Engineer: The target is a MafI family immunity protein from Suttonella indologenes: MMIARIVRNLKIKNKLLFIFDKYKEQFSKTDLPYFINDEIELVEYGEYAIALENFCSNLYEFNVKIFQEDLEIIKECATLMKLKEETWNFIETI

The starting binder is a nanobody: QVQLQESGGGLVQPGGSLRLSCAASGTTDPKGFKGWYRQAPGKERELVASINRFGRTYYAESVEGRFTISRDNVKNTLYLQMNSLKPEDTAMYYCRDFKSDSWGQGTQVTVSS

Structure prediction before any mutation:
């Protein structure tokens, strides 16, 4: 259904923007603070899977730990997009 | 400790090509986020290209279309293919493993006629 897909995509978009904004400041303290802006831009252009994968990689590689409830949001988004567990299974939580 | 060793630098004419290699040893994730930086005399070290855990690449605007980053996860080696080299590409080139914040000793690339 077109309407169901639009609702799903909006749900994914809103959840990704929420998480990216929540952790934006922690990335600003890294050597490459501008990468988070690239992920936000990808979400705005509808590239949700690429944005989530890049964000998760950056969390791990820059040693950014997240709250468990935020990991559950990431897992939900990955499930909705049919992404593999390898998208997030290496993320460290607080 | 992670050790990184660059190789493949040298003197080349404008328009030429070079392929840099970065062999990693020690405890490192072969699929980890890795990058190539360069530093020209009197300039700050800059990120030239990177490749993340999922194979997604970034390139500095000055090298996009001319440089290609890749890796061989079996050999734990990172590559930078540099085509259409310009004098402005002259620099010491370093590889970096982001997770361990490890750097190589560097390999010199000189582009001159």
């Amino acid at each position: 259904m077109m309407i169901a897909r639009i609702v799903r995509n909006l749900k994914i978009k809103n959840k990704l923007l929420f998480i990216f904004d929540k952790y934006k400041e922690q990335f600003s303290k890294t050597d490459l603070p501008y990468f988070i802006n690239d992920e936000i831009e990808l979400v705005e252009y509808g590239e949700y899977a690429i944005a989530l994968e890049n964000f998760c990689s950056n969390l791990y590689e820059f040693n950014v730990k997240i709250f468990q409830e935020d990991l559950e949001i990431i897992k939900e988004c990955a499930t909705l997009m049919k992404l593999k567990e390898e998208t997030w299974n290496f993320i460290e939580t607080i | 400790q992670v050790q990184l060793q660059e190789s493949g630098g040298g003197l080349v004419q404008p328009g030429g090509s070079l392929r840099l290699s970065c062999a990693a040893s020690g405890t490192t994730d072969p699929k980890g986020f890795k990058g190539w930086y360069r530093q020209a005399p009197g300039k700050e070290r800059e990120l030239v290209a990177s490749i993340n855990r999922f194979g997604r690449t970034y390139y500095a605007e000055s090298v996009e279309g001319r440089f290609t980053i890749s890796r061989d996860n079996v050999k734990n080696t990172l590559y930078l293919q540099m085509n259409s080299l310009k004098p402005e590409d002259t620099a010491m080139y370093y590889c970096r493993d982001f997770k361990s914040d490890s750097w190589g000793q560097g390999t010199q690339v000189t582009v001159s006629s």

Where do they meet?

Analyst: On a mostly helical surface. Binder Phe33, Leu47 and Phe98 cover target Leu32, Phe35 and Phe62. The binder's CDR2 loop lies against target Ile50, Glu53, Asn54, Ser57 and Phe90. In CDR3, Arg96 pairs with target Asp31, while Lys99 meets target Tyr60, Glu61 and Asn63. Numbering is sequential along each chain, with no antibody scheme. Every structure and binding outcome here is computed, not measured.

Engineer: Would the Gly32→Asp mutant bind less well than the starting nanobody?

Analyst: Yes, far less well, by prediction. Gly32 in CDR1 only grazes target Glu61, and the mutant has no reliable pose. Crowding or repulsion between the acids could be responsible.

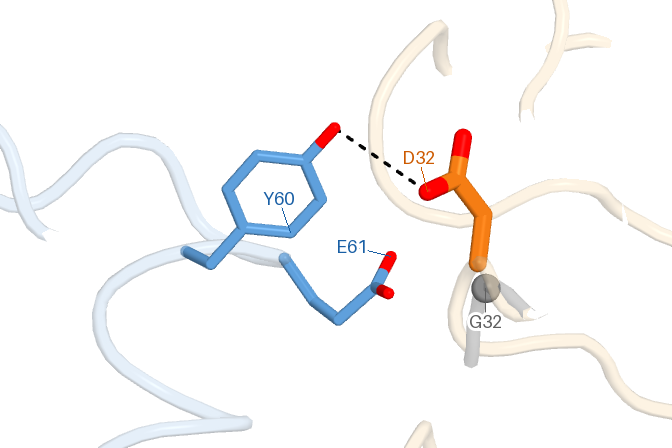
Gly32→Asp near target Tyr60 and Glu61, with the old side chain gray, the new one orange and target residues blue. These views use one predicted model apiece and draw its polar contacts as dashes; the text goes by what most predictions agree on, which may be fewer bonds.

Engineer: Categorise Arg56→His: affinity-enhancing, affinity-reducing or affinity-neutral.

Analyst: Affinity-enhancing in the model, so this becomes the working design. The CDR2 arginine rests on target Ile50 and forms a salt bridge with Glu53. Histidine touches both, plus target Asn54, and hydrogen-bonds to Glu53 and Asn54. A compact polar ring seems to fit better than a long charged chain.

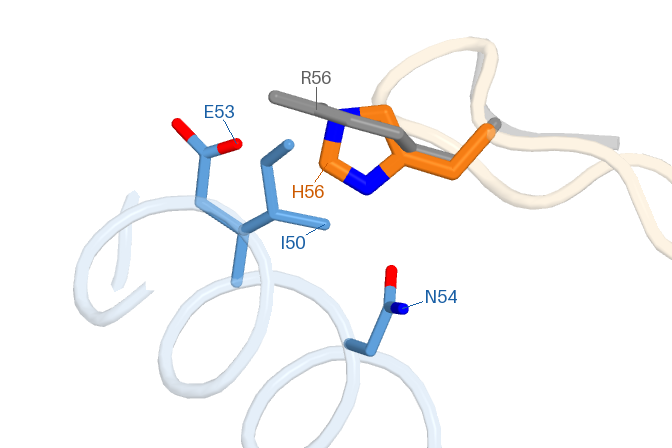
Arg56→His with target Ile50, Glu53 and Asn54.

Engineer: Does binding survive Asn52→Ser/Arg53→Glu intact?

Analyst: No, predicted binding weakens sharply, and no dependable pose emerges. Binder Asn52 ordinarily hydrogen-bonds to target Asn54, and Arg53 lies across target Ser57 and Phe90. Shortening the first or reversing the second's charge near an acidic surface could each do harm.

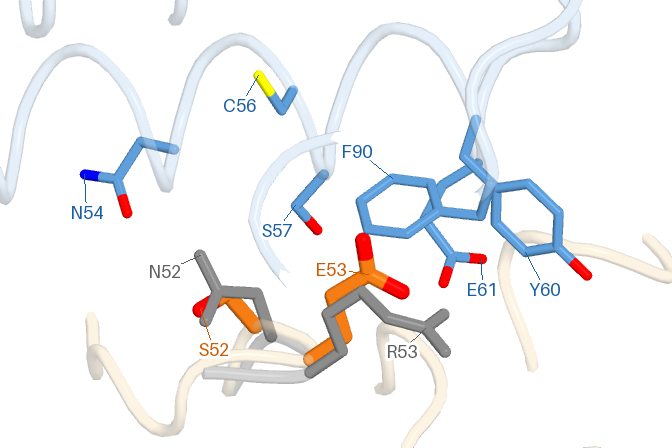
Asn52→Ser/Arg53→Glu laid onto the earlier pose, near target Asn54, Ser57, Glu61 and Phe90.

Engineer: Would His56→Arg/Phe98→Tyr bind less well than the working design?

Analyst: Yes, the predicted loss is large. Arg56 trades histidine's hydrogen bonds for the old salt bridge. Tyr98 touches target Leu32 and Phe62 as phenylalanine does, but binder Leu47 loses target Leu32. Undoing the histidine gain probably contributes, while the added hydroxyl's share is unclear.

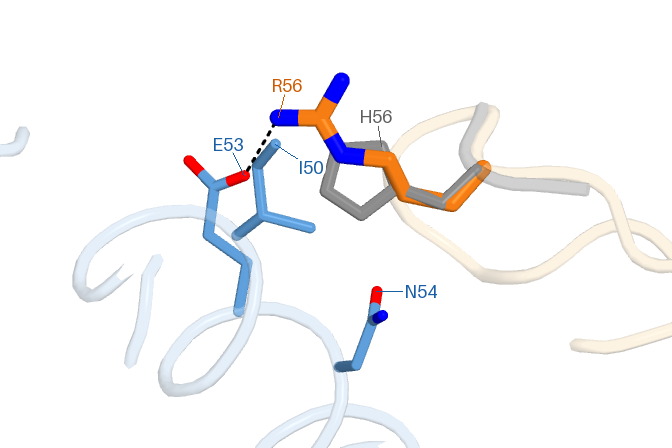
His56→Arg with target Ile50, Glu53 and Asn54.

Engineer: How would you categorise Lys34→Arg?

Analyst: Affinity-neutral, as computed, so lysine stays. Neither side chain at this CDR1 position holds a lasting contact with the target. Binder His56 loses its packing against target Glu53 and its bond to Asn54, at no evident cost.

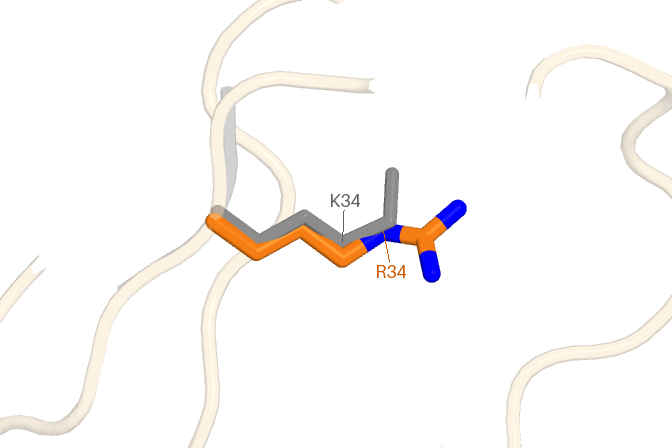
Lys34→Arg, with no target residue close enough to draw.

Engineer: Does binding survive Lys99→Gln intact?

Analyst: No, it is predicted to weaken. Glutamine keeps the hydrogen bonds to target Glu61 and Asn63, but loses lysine's bond to the Tyr60 backbone and its packing against Glu61. Removing a positive charge beside that acid may also matter.

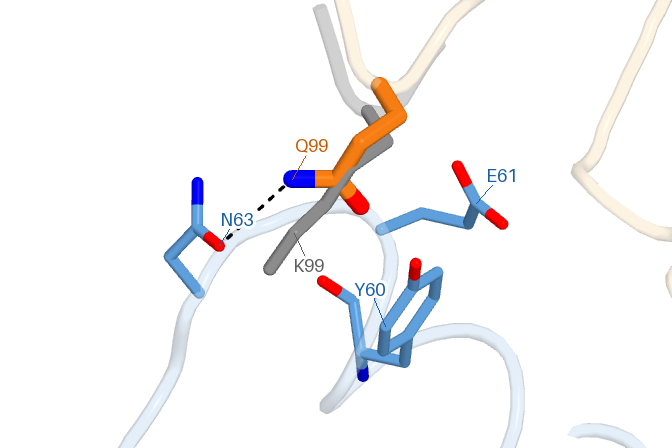
Lys99→Gln with target Tyr60, Glu61 and Asn63.

Engineer: Would Arg53→Asp/Phe54→Ile bind less well?

Analyst: Yes, much less well in the prediction, which cannot place it reliably. Binder Phe54 normally nestles among target Glu53, Ser57, Thr87 and Phe90, with Arg53 alongside. Losing the broad ring and adding an acid are both plausible causes, and this pair cannot separate them.

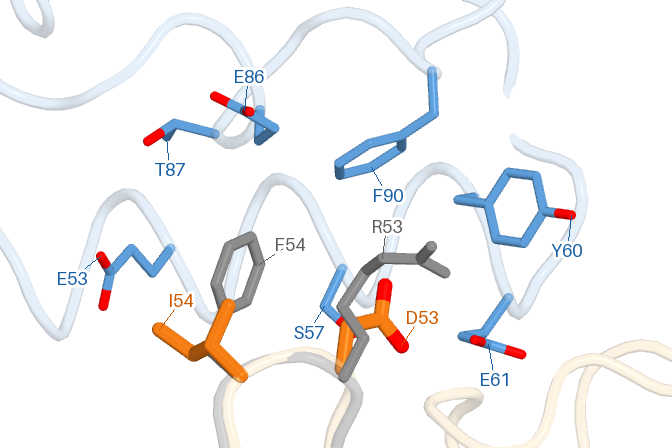
Arg53→Asp/Phe54→Ile laid onto the earlier pose, near target Glu53, Ser57, Thr87 and Phe90.

Engineer: Categorise Phe33→Gly.

Analyst: Affinity-enhancing by prediction, and it joins His56 in the working design. The ring's contacts with target Phe35 and Glu61 vanish, but the backbone hydrogen bond to Glu61 remains. Binder Asp29 gains a bond to target Tyr60, and the Arg53 backbone gains one to target Ser57. Removing bulk may let the loops settle more favorably.

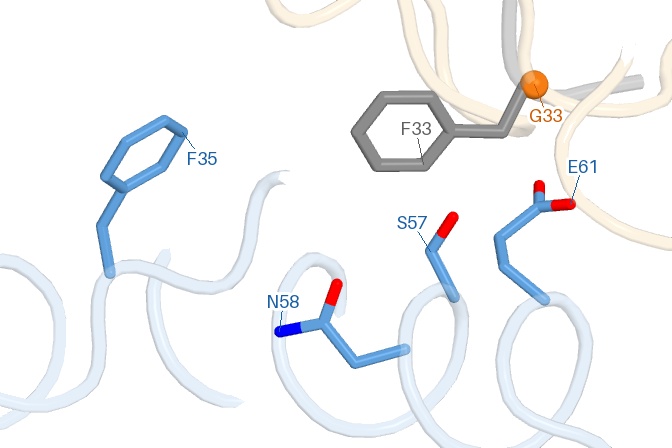
Phe33→Gly with target Phe35, Ser57, Asn58 and Glu61.

Engineer: Does binding survive Arg53→Ser intact?

Analyst: No, it weakens in the model. Serine hydrogen-bonds to target Ser57 but gives up arginine's contact with target Phe90. New contacts elsewhere do not compensate, suggesting that reaching this ring matters.

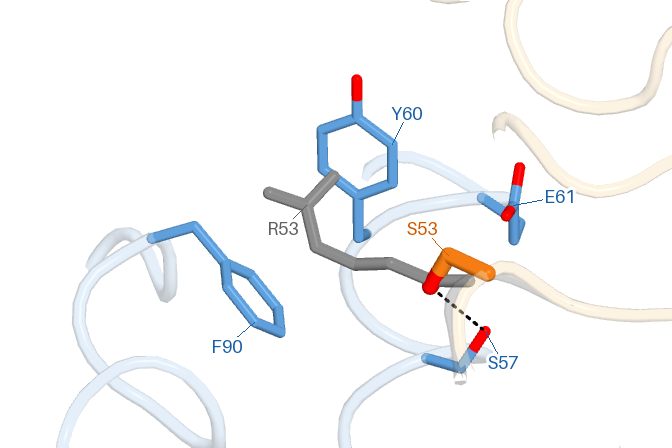
Arg53→Ser with target Ser57, Tyr60, Glu61 and Phe90.

Engineer: Would Ser50→Phe bind less well?

Analyst: No, it is expected to bind about as well, and is not kept. Ser50 in CDR2 just brushes target Pro33. Phenylalanine reaches target Phe35, while binder Phe98 loses target Pro33, so gains and losses may cancel.

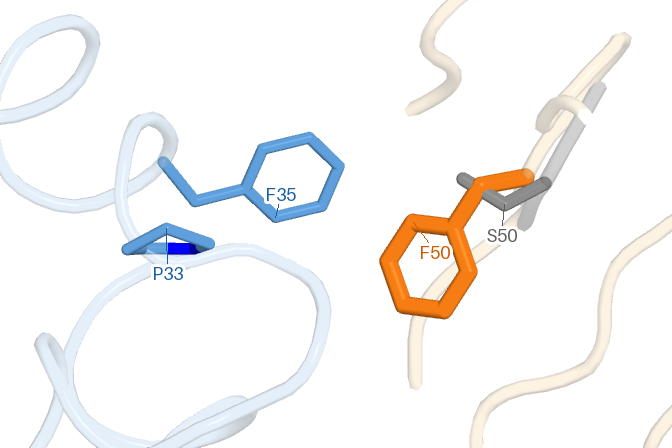
Ser50→Phe with target Pro33 and Phe35.

Engineer: Which category fits Ser50→Lys/Lys99→Asn?

Analyst: Affinity-enhancing, as modelled, and both substitutions carry forward. Unlike serine, Lys50 stretches along target Leu32 and Phe35, hydrogen-bonds to Asn58 and forms a salt bridge with Glu61. That suits a hydrocarbon stem with a charged tip. Asn99 keeps lysine's bonds to target Tyr60 and Asn63 and adds a backbone-to-backbone bond with Glu61, while binder Gly33 loses its own bond there. Neither substitution can take sole credit.

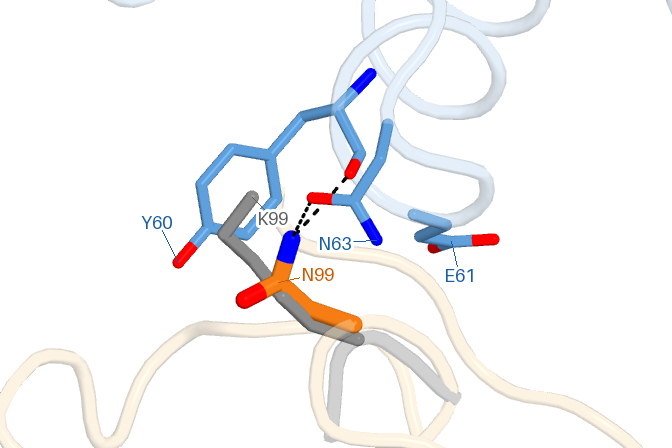
Lys99→Asn with target Tyr60, Glu61 and Asn63.

Engineer: Does binding survive Arg53→Met intact?

Analyst: Yes, predicted binding holds, though arginine stays. Methionine keeps the contact with target Phe90 and also touches Ser57. Together with the serine result, this suggests that length matters more here than positive charge.

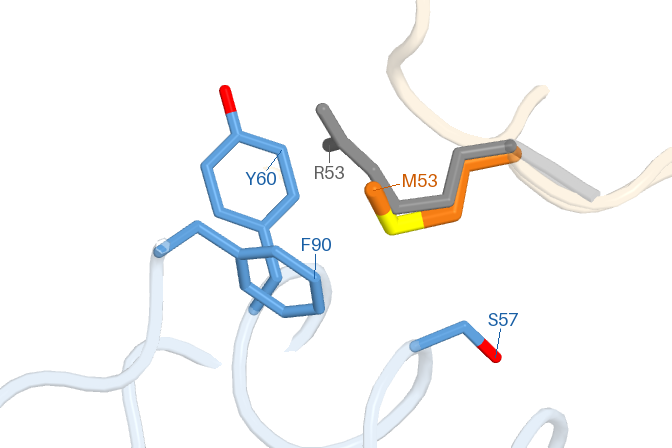
Arg53→Met with target Ser57, Tyr60 and Phe90.

Engineer: Would Arg96→Tyr bind less well?

Analyst: Yes, by prediction. The salt bridge to target Asp31 disappears, and tyrosine finds no lasting partner. Binder Phe98 also loses target Leu32. The acidic loop residue apparently favors a positive partner.

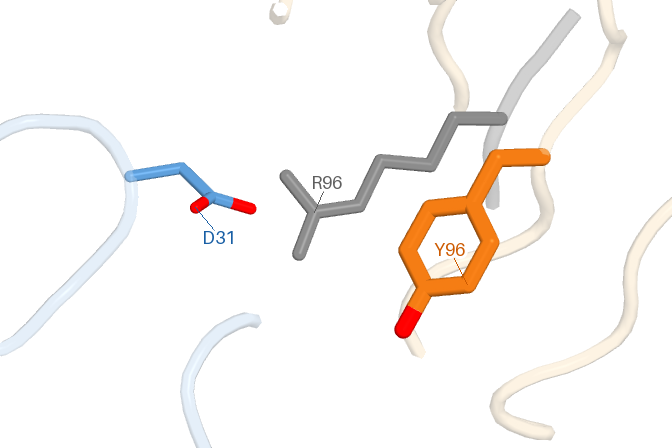
Arg96→Tyr with target Asp31.

Engineer: Categorise Asn52→Gly.

Analyst: Affinity-reducing, as computed. Asparagine hydrogen-bonds to target Asn54 and rests against Ser57, whereas glycine only skims target Ser57 and Glu61. The short polar side chain probably helps seat CDR2 on the helix.

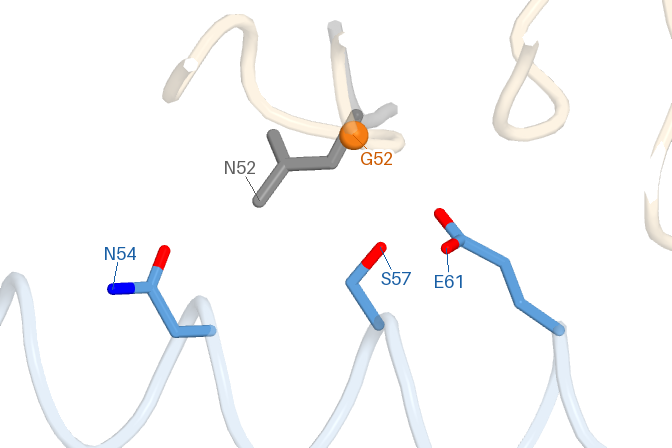
Asn52→Gly with target Asn54, Ser57 and Glu61.

Engineer: Does binding survive Gly32→Ala intact?

Analyst: Yes, intact in the model, with no gain to keep. Both residues make only glancing contact with target Tyr60, and binder Lys50 loses its bond to target Asn58 without apparent penalty. A methyl group seems tolerable where aspartate, in the starting design, is not.

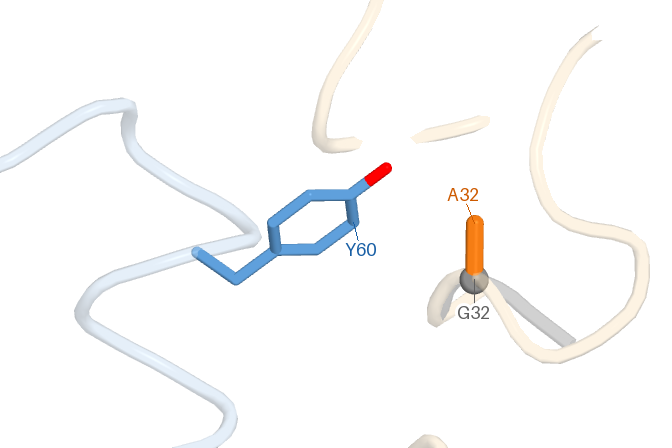
Gly32→Ala with target Tyr60.

Engineer: Would Gly33→Leu bind less well?

Analyst: Yes, predicted binding falls steeply. Leucine presses against target Glu61 and makes a backbone bond to it, where glycine hardly touches. However, binder Lys50 loses its salt bridge to Glu61 and its bond to target Asn58. The added bulk may disturb better interactions than it supplies.

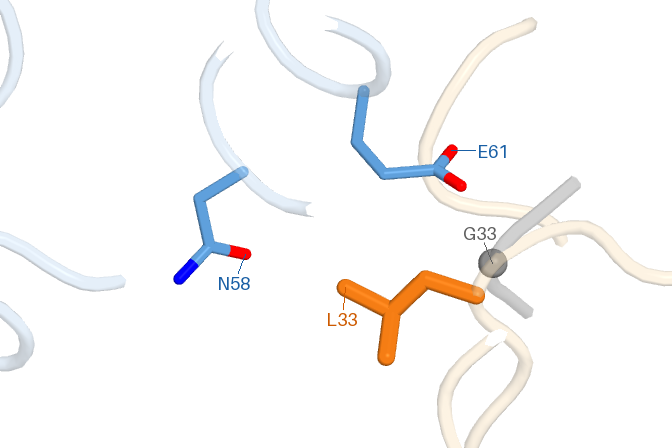
Gly33→Leu with target Asn58 and Glu61.

Engineer: How would you categorise Gly33→Val/Asn99→Lys?

Analyst: Strongly affinity-reducing, by prediction. Valine adds packing and a backbone bond at target Glu61, Lys99 still bonds to target Tyr60 and Asn63, and binder Lys50 loses target Asn58. These contacts do not explain so large a drop. Bulk at 33 is a suspect, given leucine, but valine is not tested alone.

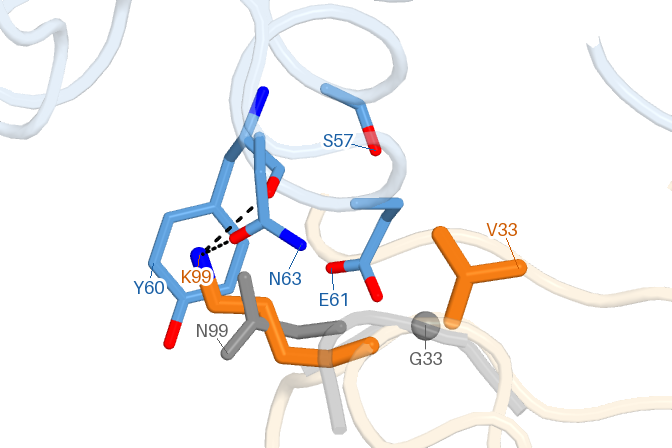
Gly33→Val/Asn99→Lys with target Ser57, Tyr60, Glu61 and Asn63.

Engineer: Does binding survive Asn99→Asp intact?

Analyst: Yes, computed binding is about the same, so asparagine stays. Aspartate gives up the hydrogen bonds to target Tyr60, Glu61 and Asn63 and merely grazes Tyr60. Contacts appear elsewhere, including binder Lys50 with target Phe62, but they do not clearly explain the tolerance.

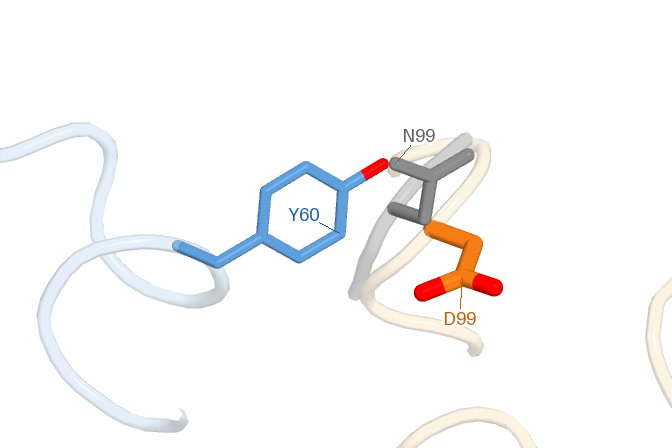
Asn99→Asp near target Tyr60, with the old binder laid onto the new pose.

Engineer: Would Gly33→Arg/Tyr58→Val bind less well?

Analyst: Yes, far less well by prediction, with no trustworthy pose. Arginine adds bulk beside target Glu61, and valine removes the CDR2 ring that rests on target Phe35. Either could be responsible.

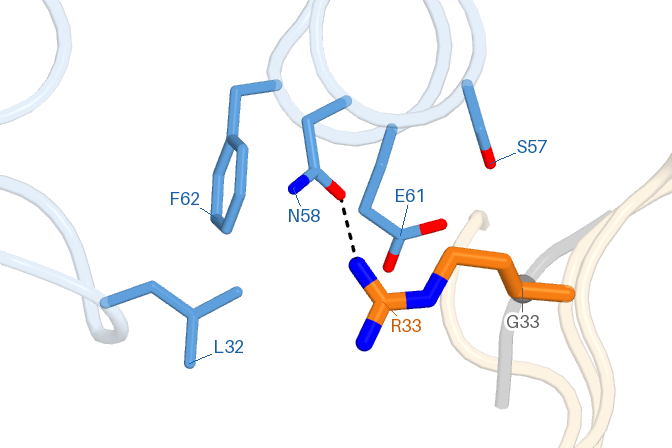
Gly33→Arg with target Leu32, Ser57, Asn58, Glu61 and Phe62.

Engineer: Which design comes out best overall?

Analyst: The one carrying Phe33→Gly/Ser50→Lys/Arg56→His/Lys99→Asn. It is predicted to bind far better than the start, with a confidently modelled interface.

Its sequence is: QVQLQESGGGLVQPGGSLRLSCAASGTTDPKGGKGWYRQAPGKERELVAKINRFGHTYYAESVEGRFTISRDNVKNTLYLQMNSLKPEDTAMYYCRDFNSDSWGQGTQVTVSS

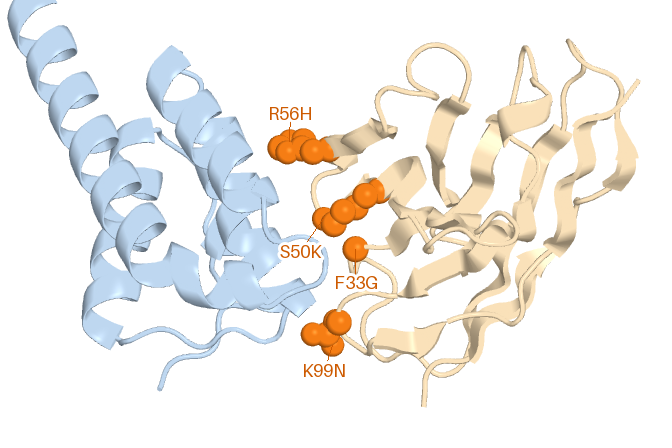
The final complex, with the target pale blue, the binder pale orange and side chains that differ from the start as orange spheres.

Engineer: What does this target want from a binder?

Analyst: The predictions favor a CDR2 that combines hydrogen bonding with close packing: Asn52 and His56 against target Glu53 and Asn54, and a long side chain at 53, arginine or methionine, against target Phe90. Binder Phe54 and Phe98 supply aromatic contacts, though neither is changed alone. Positive partners suit two target acids, with Arg96 at Asp31 and Lys50 at Glu61, although Lys50's gain comes jointly with Asn99. That asparagine bonds to target Tyr60, Glu61 and Asn63, yet aspartate does about as well, so those bonds seem dispensable.

The predictions also favor glycine at binder position 33, even though larger residues touch more of the target. They disfavor aspartate at 32, cutting back the side chain at 52 or 53, and losing the salt bridge at 96. Acids at 53 look risky too, though that evidence comes only from paired substitutions.